# Editing an antibody Fv against a 2Fe-2S ferredoxin-type protein

Target, a 2Fe-2S ferredoxin-type domain-containing protein from Bdellovibrionota (possibly one domain of it): MQIITIVGRASGREQKLEVPGEDYSQNLLFWLRDQGVTIASSCDGDGVCKRCYIQNGWLTCQMTVGEFLIQEPSGRIEVGYL

Starting Fv: VH: EVQLQQSGPELEKPGASVKISCKASGYIFDLPGLNWVKQSNGKSLEWIGNIFPALDVASYNQKFKGRATLTVDKSSSTAYMQLKSLTSEDSAVYYCARALLGQSAMDYWGQGTTLTVSS VL: DIQMTQSPASLSASVGETVTITCRASKNVRYFLAWYQQKQGKSPQLLVYNAKNLAEGVPSRFSGSGSGTQFSLKINSLQPEDFGSYYCQHTYPPPFTFGGGTKLEIK

Predicted complex (target, then binder):
């Protein structure tokens, strides 16, 4: 249950990322960046530019990893390029 | 209206355990993280840990790991903090506090529970 | 763990004055910094999150600034209800540590 799966839309490739419990409080955008996953943001994660979104309209800069997993139980994040 | 209602004051002896409750109302209990904070001598604040109720996953400050246990009862929207192997240094006020959505900052706090550990 | 060094430890000021409280992190915490106010005998109340964003209901005479390792809370036109203690806290990564507090006394 503690897995976030990054899916590249263009390639179909998947990367599975383990999520330790201490990471749940972390900002999702910055957690993804720490994992090497790039989500576009022109506002440095501030939420103003609305460019840090993923599928279903989630703004990664405005949620914690834990909140994402609760609201998206699949744990899947689709990006354009992986 | 968001409320976090904590259980009443506790008086314990060294070596004992205590379990403090925090009953939530006025928001969706399962979504935000719920934090526990210790305040010593009316001044020093220390983060104990947090729990995400829907995932039933807790994380702890290393200083409290092994002595503190965070749990929830989702059916009653109640969180618990158990602290074992008490010493006089555990005498403090303990707060539960809800994380602001998307943040670790804490926007609503319980009223506090005073714990006194004396020989 | 990240250490938060808050200064001054105490401060006296008159109503109408402007005061500034500072907080230094031992490591870069980006903008993940919160400020709390605690009046005597009460629970802390959130004033600022993400270094600059005022929490709901907080008067505009409060402002937060800074990023990285250096942060400030400024209170313009100090009011009688502003006395109490102020704490900074970094909010990423865990453990989330607090500064030592600043006691603000109004003359």
């Amino acid at each position: 249950m503690q897995i976030i799966t990054i899916v590249g839309r263009a390639s179909g490739r998947e990367q599975k990322l383990e999520v330790p419990g201490e990471d749940y409080s972390q900002n999702l955008l910055f957690w993804l960046r720490d994992q090497g996953v790039t989500i576009a943001s022109s506002c440095d994660g501030d939420g103003v530019c609305k460019r840090c979104y993923i599928q279903n309209g989630w703004l990664t800069c405005q949620m914690t990893v834990g909140e994402f997993l609760i609201q998206e139980p699949s744990g899947r994040i689709e990006v354009g390029y992986l | 209206e968001v409320q976090l209602q904590q259980s009443g004051p506790e008086l314990e002896k060294p070596g004992a355990s205590v379990k403090i409750s925090c009953k939530a109302s006025g928001y969706i209990f399962d979504l935000p993280g719920l934090n526990w904070v210790k305040q010593s001598n009316g001044k020093s604040l220390e983060w104990i840990g947090n729990i995400f109720p829907a995932l039933d996953v807790a994380s702890y400050n290393q200083k409290f790991k092994g002595r503190a246990t965070l749990t929830v009862d989702k059916s009653s929207s109640t969180a618990y903090m158990q602290l074992k192997s008490l010493t006089s240094e555990d005498s403090a006020v303990y707060y539960c506090a809800r994380a602001l959505l998307g943040q670790s900052a804490m926007d609503y706090w319980g009223q506090g529970t005073t714990l006194t550990v004396s020989s | 763990d990240i250490q938060m060094t808050q200064s001054p430890a105490s401060l006296s000021a008159s109503v109408g004055e402007t005061v500034t409280i500072t907080c230094r992190a031992s490591k870069n915490v980006r903008y993940f910094l919160a400020w709390y106010q605690q009046k005597q005998g009460k629970s802390p109340q959130l004033l600022v999150y993400n270094a600059k964003n005022l929490a709901e209901g907080v008067p505009s005479r409060f402002s937060g600034s800074g990023s990285g390792t250096q942060f400030s809370l400024k209170i313009n036109s100090l009011q009688p209800e502003d006395f109490g203690s102020y704490y900074c806290q970094h909010t990423y990564p865990p453990p989330f540590t607090f500064g030592g507090g600043t006691k603000l006394e109004i003359k």

Antibody residues are marked HC (heavy chain) or LC (light chain), and unmarked residues belong to the target. Numbering is sequential along each chain and follows no antibody scheme.

At the starting site, the HC covered the helical residues E22, Y24, G66, E67 and I70 and hydrogen-bonded to S25 in a loop. The LC lay mainly against S25, Q26, N27, F30 and D34. All structures and outcomes described here were computed, and none was measured.

## 1. HC position 59

Changing S to N at position 59 of the HC was predicted to be neutral. This CDR-H2 serine had rested against E22, while asparagine hydrogen-bonded to the backbones of G21 and E22. LC Y92 gained a bond to D23, but lost packing on G66, F30 and S25 may have offset the gains. The starting Fv remained the current lead.

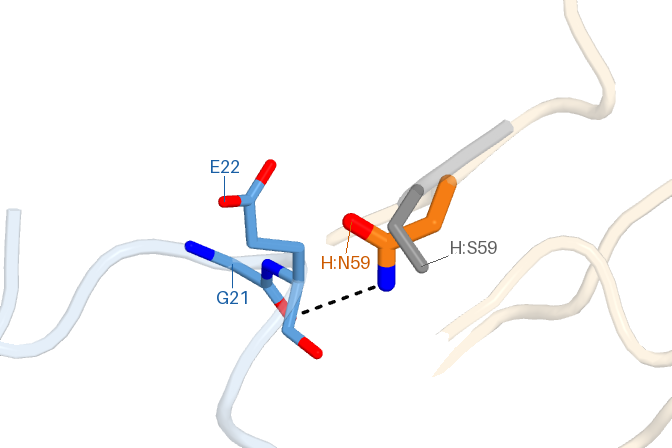
HC S to N at position 59 beside G21 and E22, with the old side chain gray, the new one orange and target residues blue. In every panel, a dashed line is a polar contact in that particular model; the text goes by what most predictions agree on, which may be fewer bonds.

## 2. LC position 94

An edit of P to N at position 94 of the LC made no appreciable difference in silico and was not kept. Proline in CDR-L3 had packed against E22, which asparagine only grazed, suggesting that this contact mattered little.

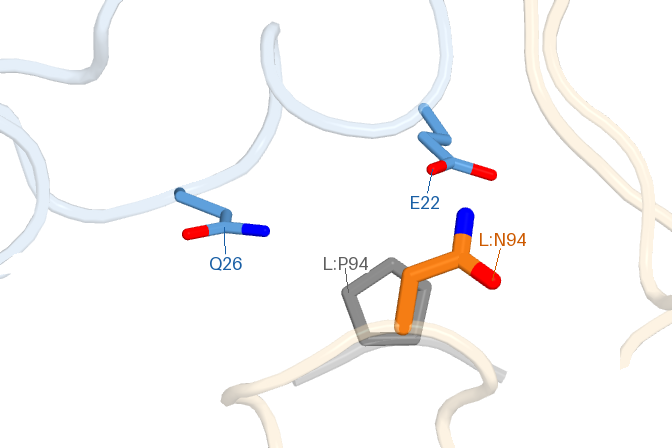
LC P to N at position 94, with E22 and Q26.

## 3. HC positions 30 and 59

Two HC edits, D to V at position 30 and S to R at position 59, were predicted to be strongly deleterious. HC D30 had skimmed I70, and HC S59 had met E22. The mutant could not be placed reliably, so contacts offered no explanation, and neither edit could be singled out.

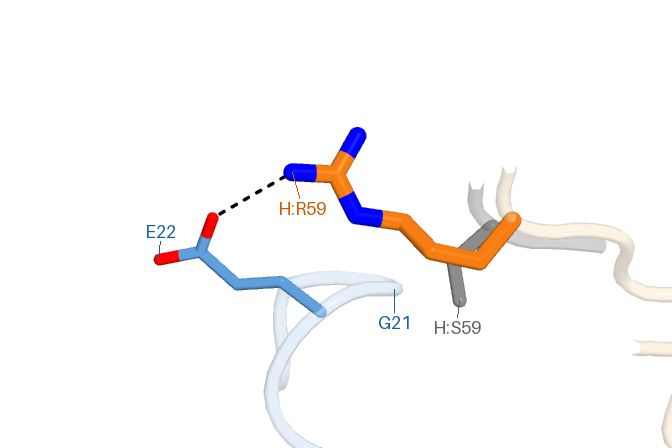
HC S to R at position 59, with G21 and E22.

## 4. HC position 102

With G to N at position 102 of the HC, the Fv was predicted to bind worse. The backbone of this CDR-H3 glycine had hydrogen-bonded to E67, and no dependable binding mode emerged without it. Glycine fits tight spaces and unusual backbone angles, either of which may have mattered here.

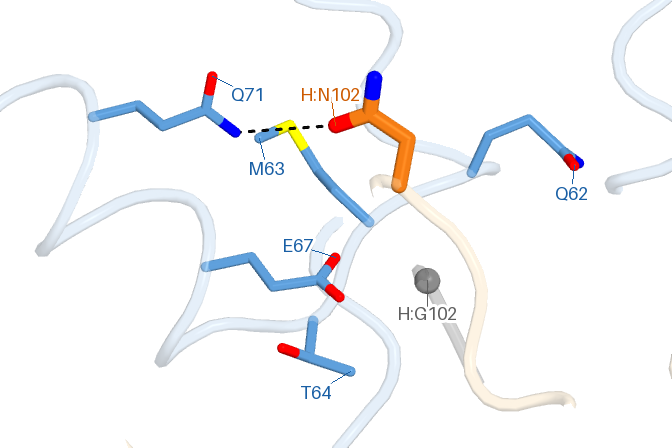
HC G to N at position 102, near Q62, M63, T64 and E67.

## 5. HC positions 54, 100 and 101

This mutant combined A to G at position 54, L to D at position 100 and L to Y at position 101 in the HC, and the predicted effect was strongly negative. HC A54 had packed against I70, and both leucines had brushed E67. The new arrangement was uncertain. Repulsion between aspartate and E67 was plausible, as was lost packing on I70.

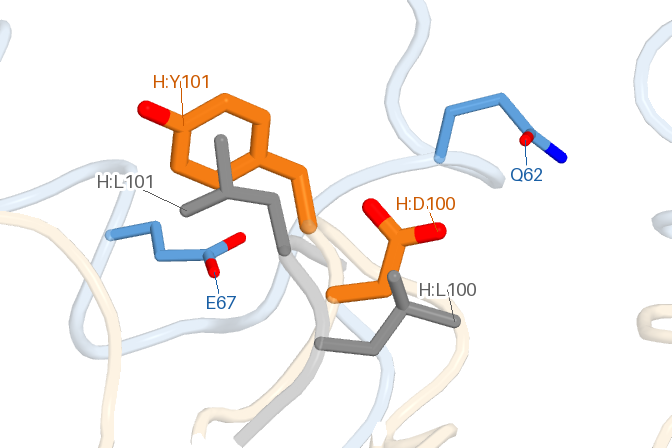
HC L to D at position 100 and L to Y at position 101, with Q62 and E67.

## 6. HC position 102

Changing G to S at position 102 of the HC was expected to hurt greatly. The glycine's backbone had bonded to E67, whereas the serine mutant had no trustworthy placement. Since even this small side chain fared badly, as asparagine had, the loop probably depended on glycine itself.

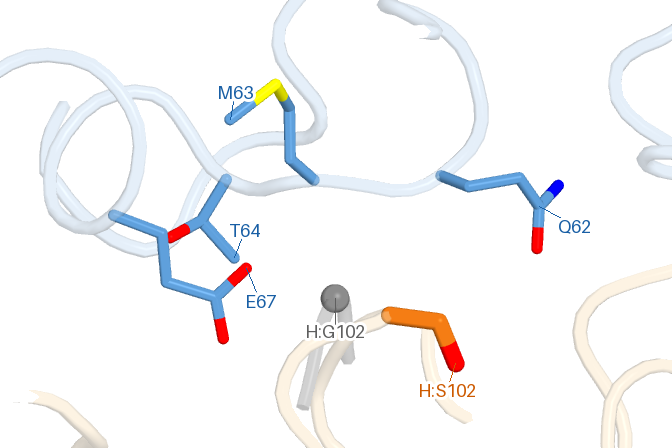
HC G to S at position 102, near Q62, M63, T64 and E67.

## 7. LC position 93

The mutant with P to R at position 93 of the LC outperformed the current lead in silico and replaced it. Proline had made no consistent target contact, while arginine reached from CDR-L3 to pack against Q26, a contact that LC Y92 gave up. A longer polar side chain may have suited this polar patch better.

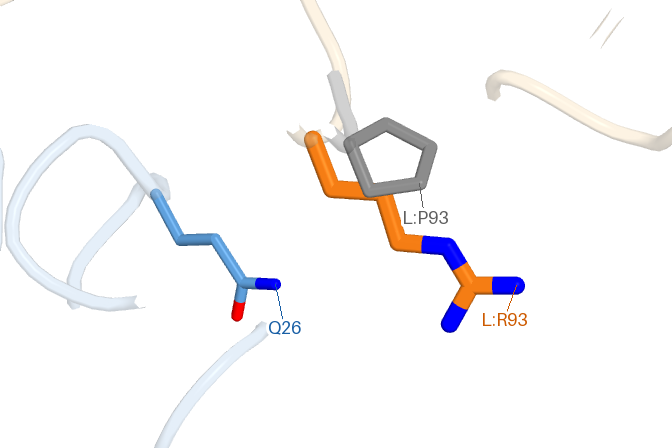
LC P to R at position 93, with Q26.

## 8. LC positions 30 and 93

Together, the LC edits R to I at position 30 and R to H at position 93 were predicted to be neutral and were not carried forward. Isoleucine in CDR-L1 lay against F30 as arginine had. Histidine kept the Q26 packing and hydrogen-bonded to Q26 and D34, suggesting that more than one polar residue could serve there.

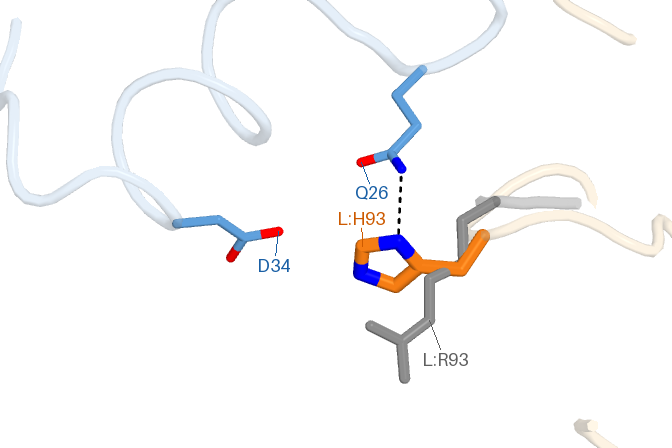
LC R to H at position 93, with Q26 and D34.

## 9. HC positions 31 and 52, LC position 31

A mutant carrying HC L to Q at position 31, HC F to D at position 52 and LC Y to S at position 31 was predicted to bind far worse. HC L31 had covered E67, I70 and Q71; HC F52 had covered Y24, S25 and G66; and LC Y31 had met D44 and G45. No convincing complex formed, perhaps because so much packing surface was removed at once.

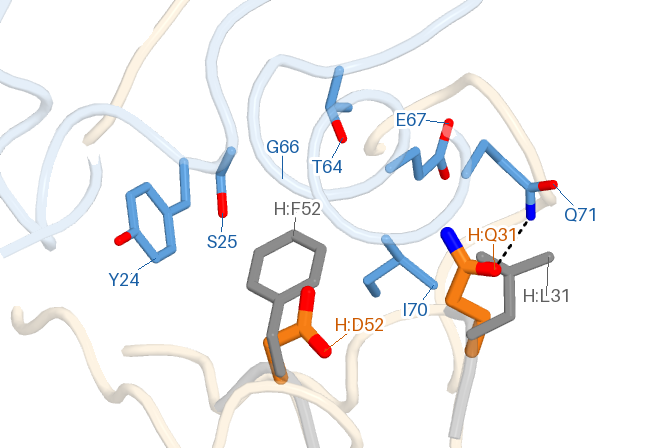
HC L to Q at position 31 and F to D at position 52, near Y24, S25, E67 and I70.

## 10. HC position 55

Changing L to F at position 55 of the HC was expected neither to help nor to hurt, so leucine stayed. The ring kept this CDR-H2 position's contacts with Y24 and I70 and extended to Q2 and L69, but wider coverage brought no clear benefit.

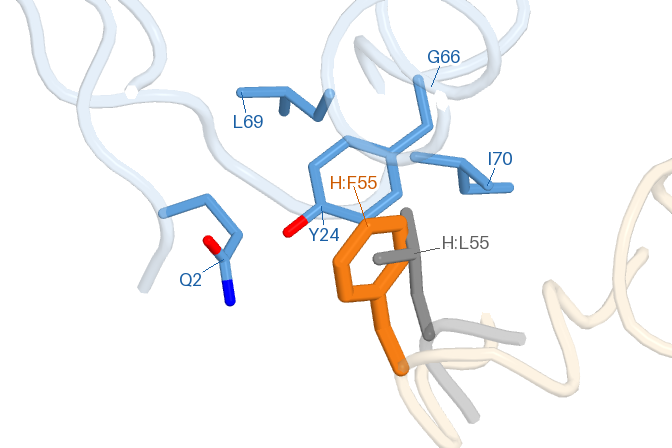
HC L to F at position 55, with Q2, Y24, L69 and I70.

## 11. HC position 55

For L to Y at position 55 of the HC, the predicted effect was negligible, and the current lead stood. Tyrosine packed as phenylalanine had and added a hydrogen bond to the L69 backbone. Leucine's contacts with Y24 and I70 may already have supplied most of what this patch offered.

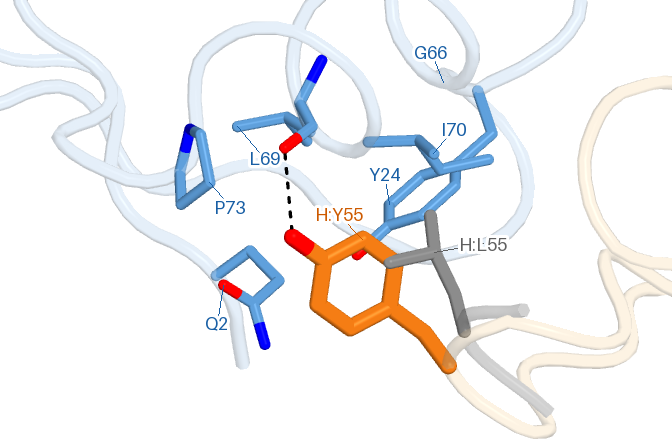
HC L to Y at position 55, with Q2, Y24, L69 and I70.

## 12. HC position 57

The HC edit V to M at position 57 was predicted to be neutral and was set aside. Both side chains lay against G21 and Y24, so methionine's extra length found no new partner.

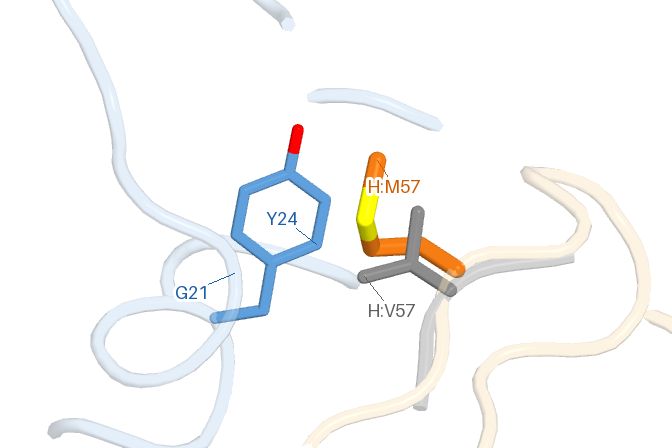
HC V to M at position 57, with G21 and Y24.

## 13. HC positions 52 and 101

Pairing F to W at position 52 with L to P at position 101 in the HC was predicted to be beneficial, and both edits entered the current lead. Tryptophan in CDR-H2 retained the packing on Y24, S25 and G66, added E67 and I70, and hydrogen-bonded to S25. Its larger ring system and NH donor offered a likely explanation, since proline, like leucine, only grazed E67. Neither edit was tested alone.

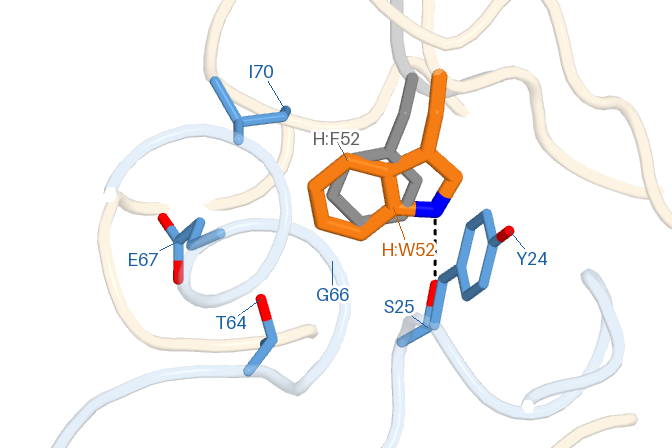
HC F to W at position 52, with Y24, S25, G66, E67 and I70.

## 14. HC position 101, LC position 92

With HC P to L at position 101 and LC Y to F at position 92, the Fv matched the current lead in silico, and neither edit was kept. HC position 101 stayed at the fringe of E67. LC Y92 had only brushed Q26, F30 and D34; phenylalanine packed against F30, while LC Y31 lost its packing on F30 and G47. The tolerated return to leucine suggested that tryptophan had driven the preceding gain.

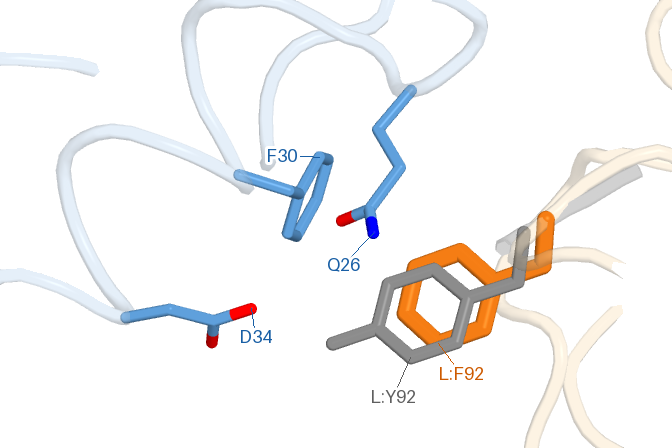
LC Y to F at position 92, with Q26, F30 and D34.

## 15. LC position 92

Changing Y to N at position 92 of the LC was predicted to be neutral, leaving the current lead in place. Of tyrosine's faint contacts, asparagine retained only Q26. LC R30 gained a salt bridge with D34, and LC Y31 traded packing on G47 for a hydrogen bond to the G45 backbone. The ring of LC Y92 appeared dispensable.

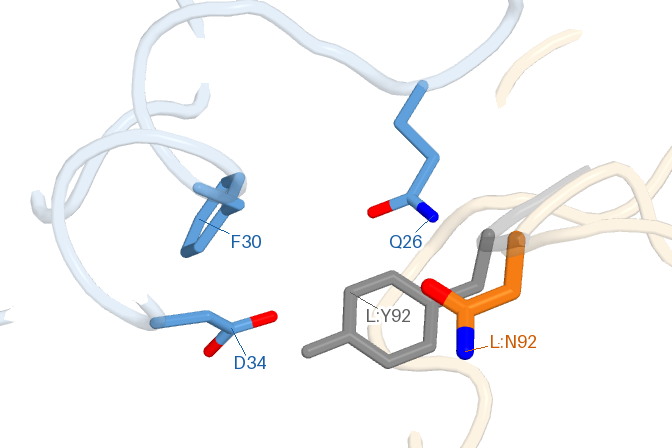
LC Y to N at position 92, with Q26, F30 and D34.

## 16. LC positions 31, 32 and 96

An LC mutant with Y to N at position 31, F to Y at position 32 and F to Q at position 96 underperformed by a wide margin in silico. LC N31 hydrogen-bonded to D46 in place of packing on F30 and G47. LC Y32 kept the N27 and F30 packing and added a bond to N27. LC Q96 scarcely reached S25, where phenylalanine had packed, and HC W52 lost its bond to that serine. The new polar contacts apparently could not repay these losses.

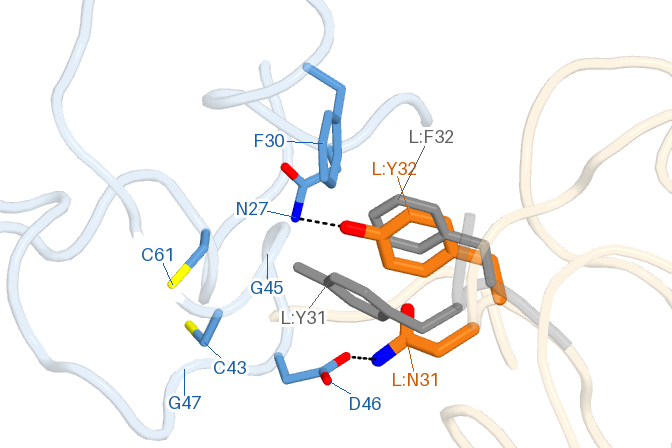
LC Y to N at position 31 and F to Y at position 32, near N27, F30, D46 and G47.

## 17. HC position 54

The predicted effect of A to Q at position 54 of the HC was neutral, so alanine stayed. Both residues packed against I70. Elsewhere, the mutant lost a salt bridge that LC R93 made with D34 in the current lead, at no evident net cost.

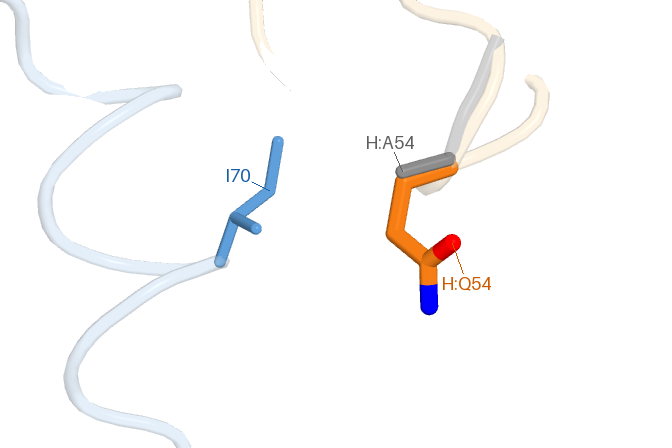
HC A to Q at position 54, with I70.

## 18. HC positions 55, 100 and 103

Three HC edits, L to F at position 55, L to Q at position 100 and Q to T at position 103, were together expected to help, and all were kept. HC F55 added Q2 and L69 to the Y24 and I70 contacts. HC Q100 grazed E67, where leucine had lacked a steady contact, and HC T103 skimmed T64 but no longer E67. HC L31 lost packing on I70 and Q71, as did LC Y31 on G47. Phenylalanine alone had been neutral in an earlier lead, and the contacts did not clearly explain the gain.

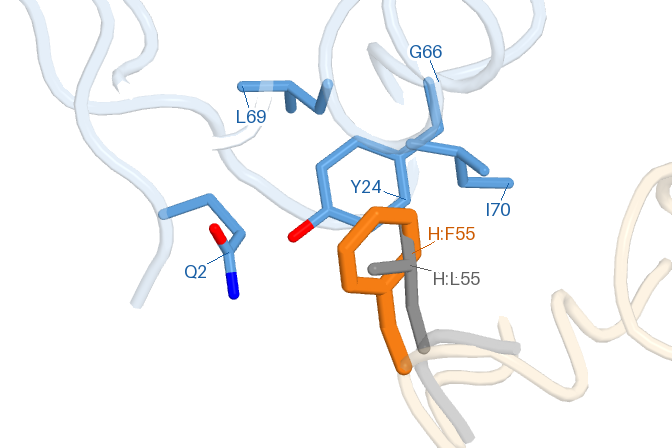
HC L to F at position 55, with Q2, Y24, L69 and I70.

## The resulting design

Mutant 18 was the best overall and was predicted to bind far better than the starting Fv: VH: EVQLQQSGPELEKPGASVKISCKASGYIFDLPGLNWVKQSNGKSLEWIGNIWPAFDVASYNQKFKGRATLTVDKSSSTAYMQLKSLTSEDSAVYYCARAQPGTSAMDYWGQGTTLTVSS VL: DIQMTQSPASLSASVGETVTITCRASKNVRYFLAWYQQKQGKSPQLLVYNAKNLAEGVPSRFSGSGSGTQFSLKINSLQPEDFGSYYCQHTYRPPFTFGGGTKLEIK

It carried LC R93 together with HC W52, HC F55, HC Q100, HC P101 and HC T103.

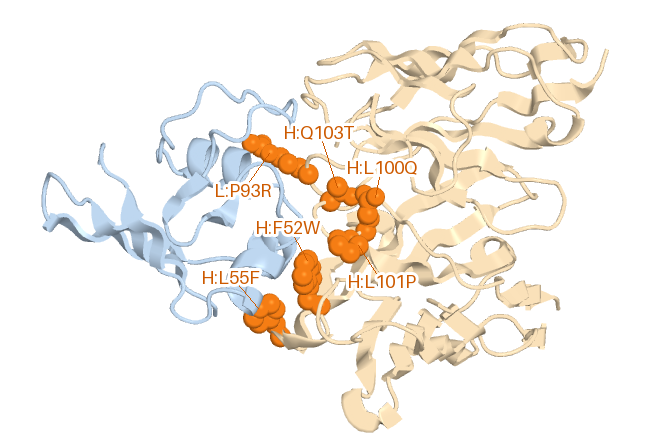
The whole final complex, with the target pale blue, the binder pale orange and side chains that differ from the start as orange spheres.

## What the target wanted

The predictions favored a large aromatic at HC position 52, particularly tryptophan, spanning Y24, G66, E67 and I70, with hydrophobic side chains at HC positions 55 and 57 against Y24. S25 was held by hydrogen bonds from HC N50, HC W52 and HC S104 and by packing from LC F96. Glycine was preferred at HC position 102, its backbone bonded to E67. On the LC, the favored designs kept aromatics at positions 31 and 32, against the D44 to D46 loop and against N27 and F30, with arginine or possibly histidine at position 93 facing Q26 and D34.

HC positions 54 and 59 and LC positions 92 and 94 tolerated some polar replacements without gain. The predictions argued against adding a side chain at HC position 102, and against exchanging several interface aromatics for smaller polar residues at once, even where new hydrogen bonds formed.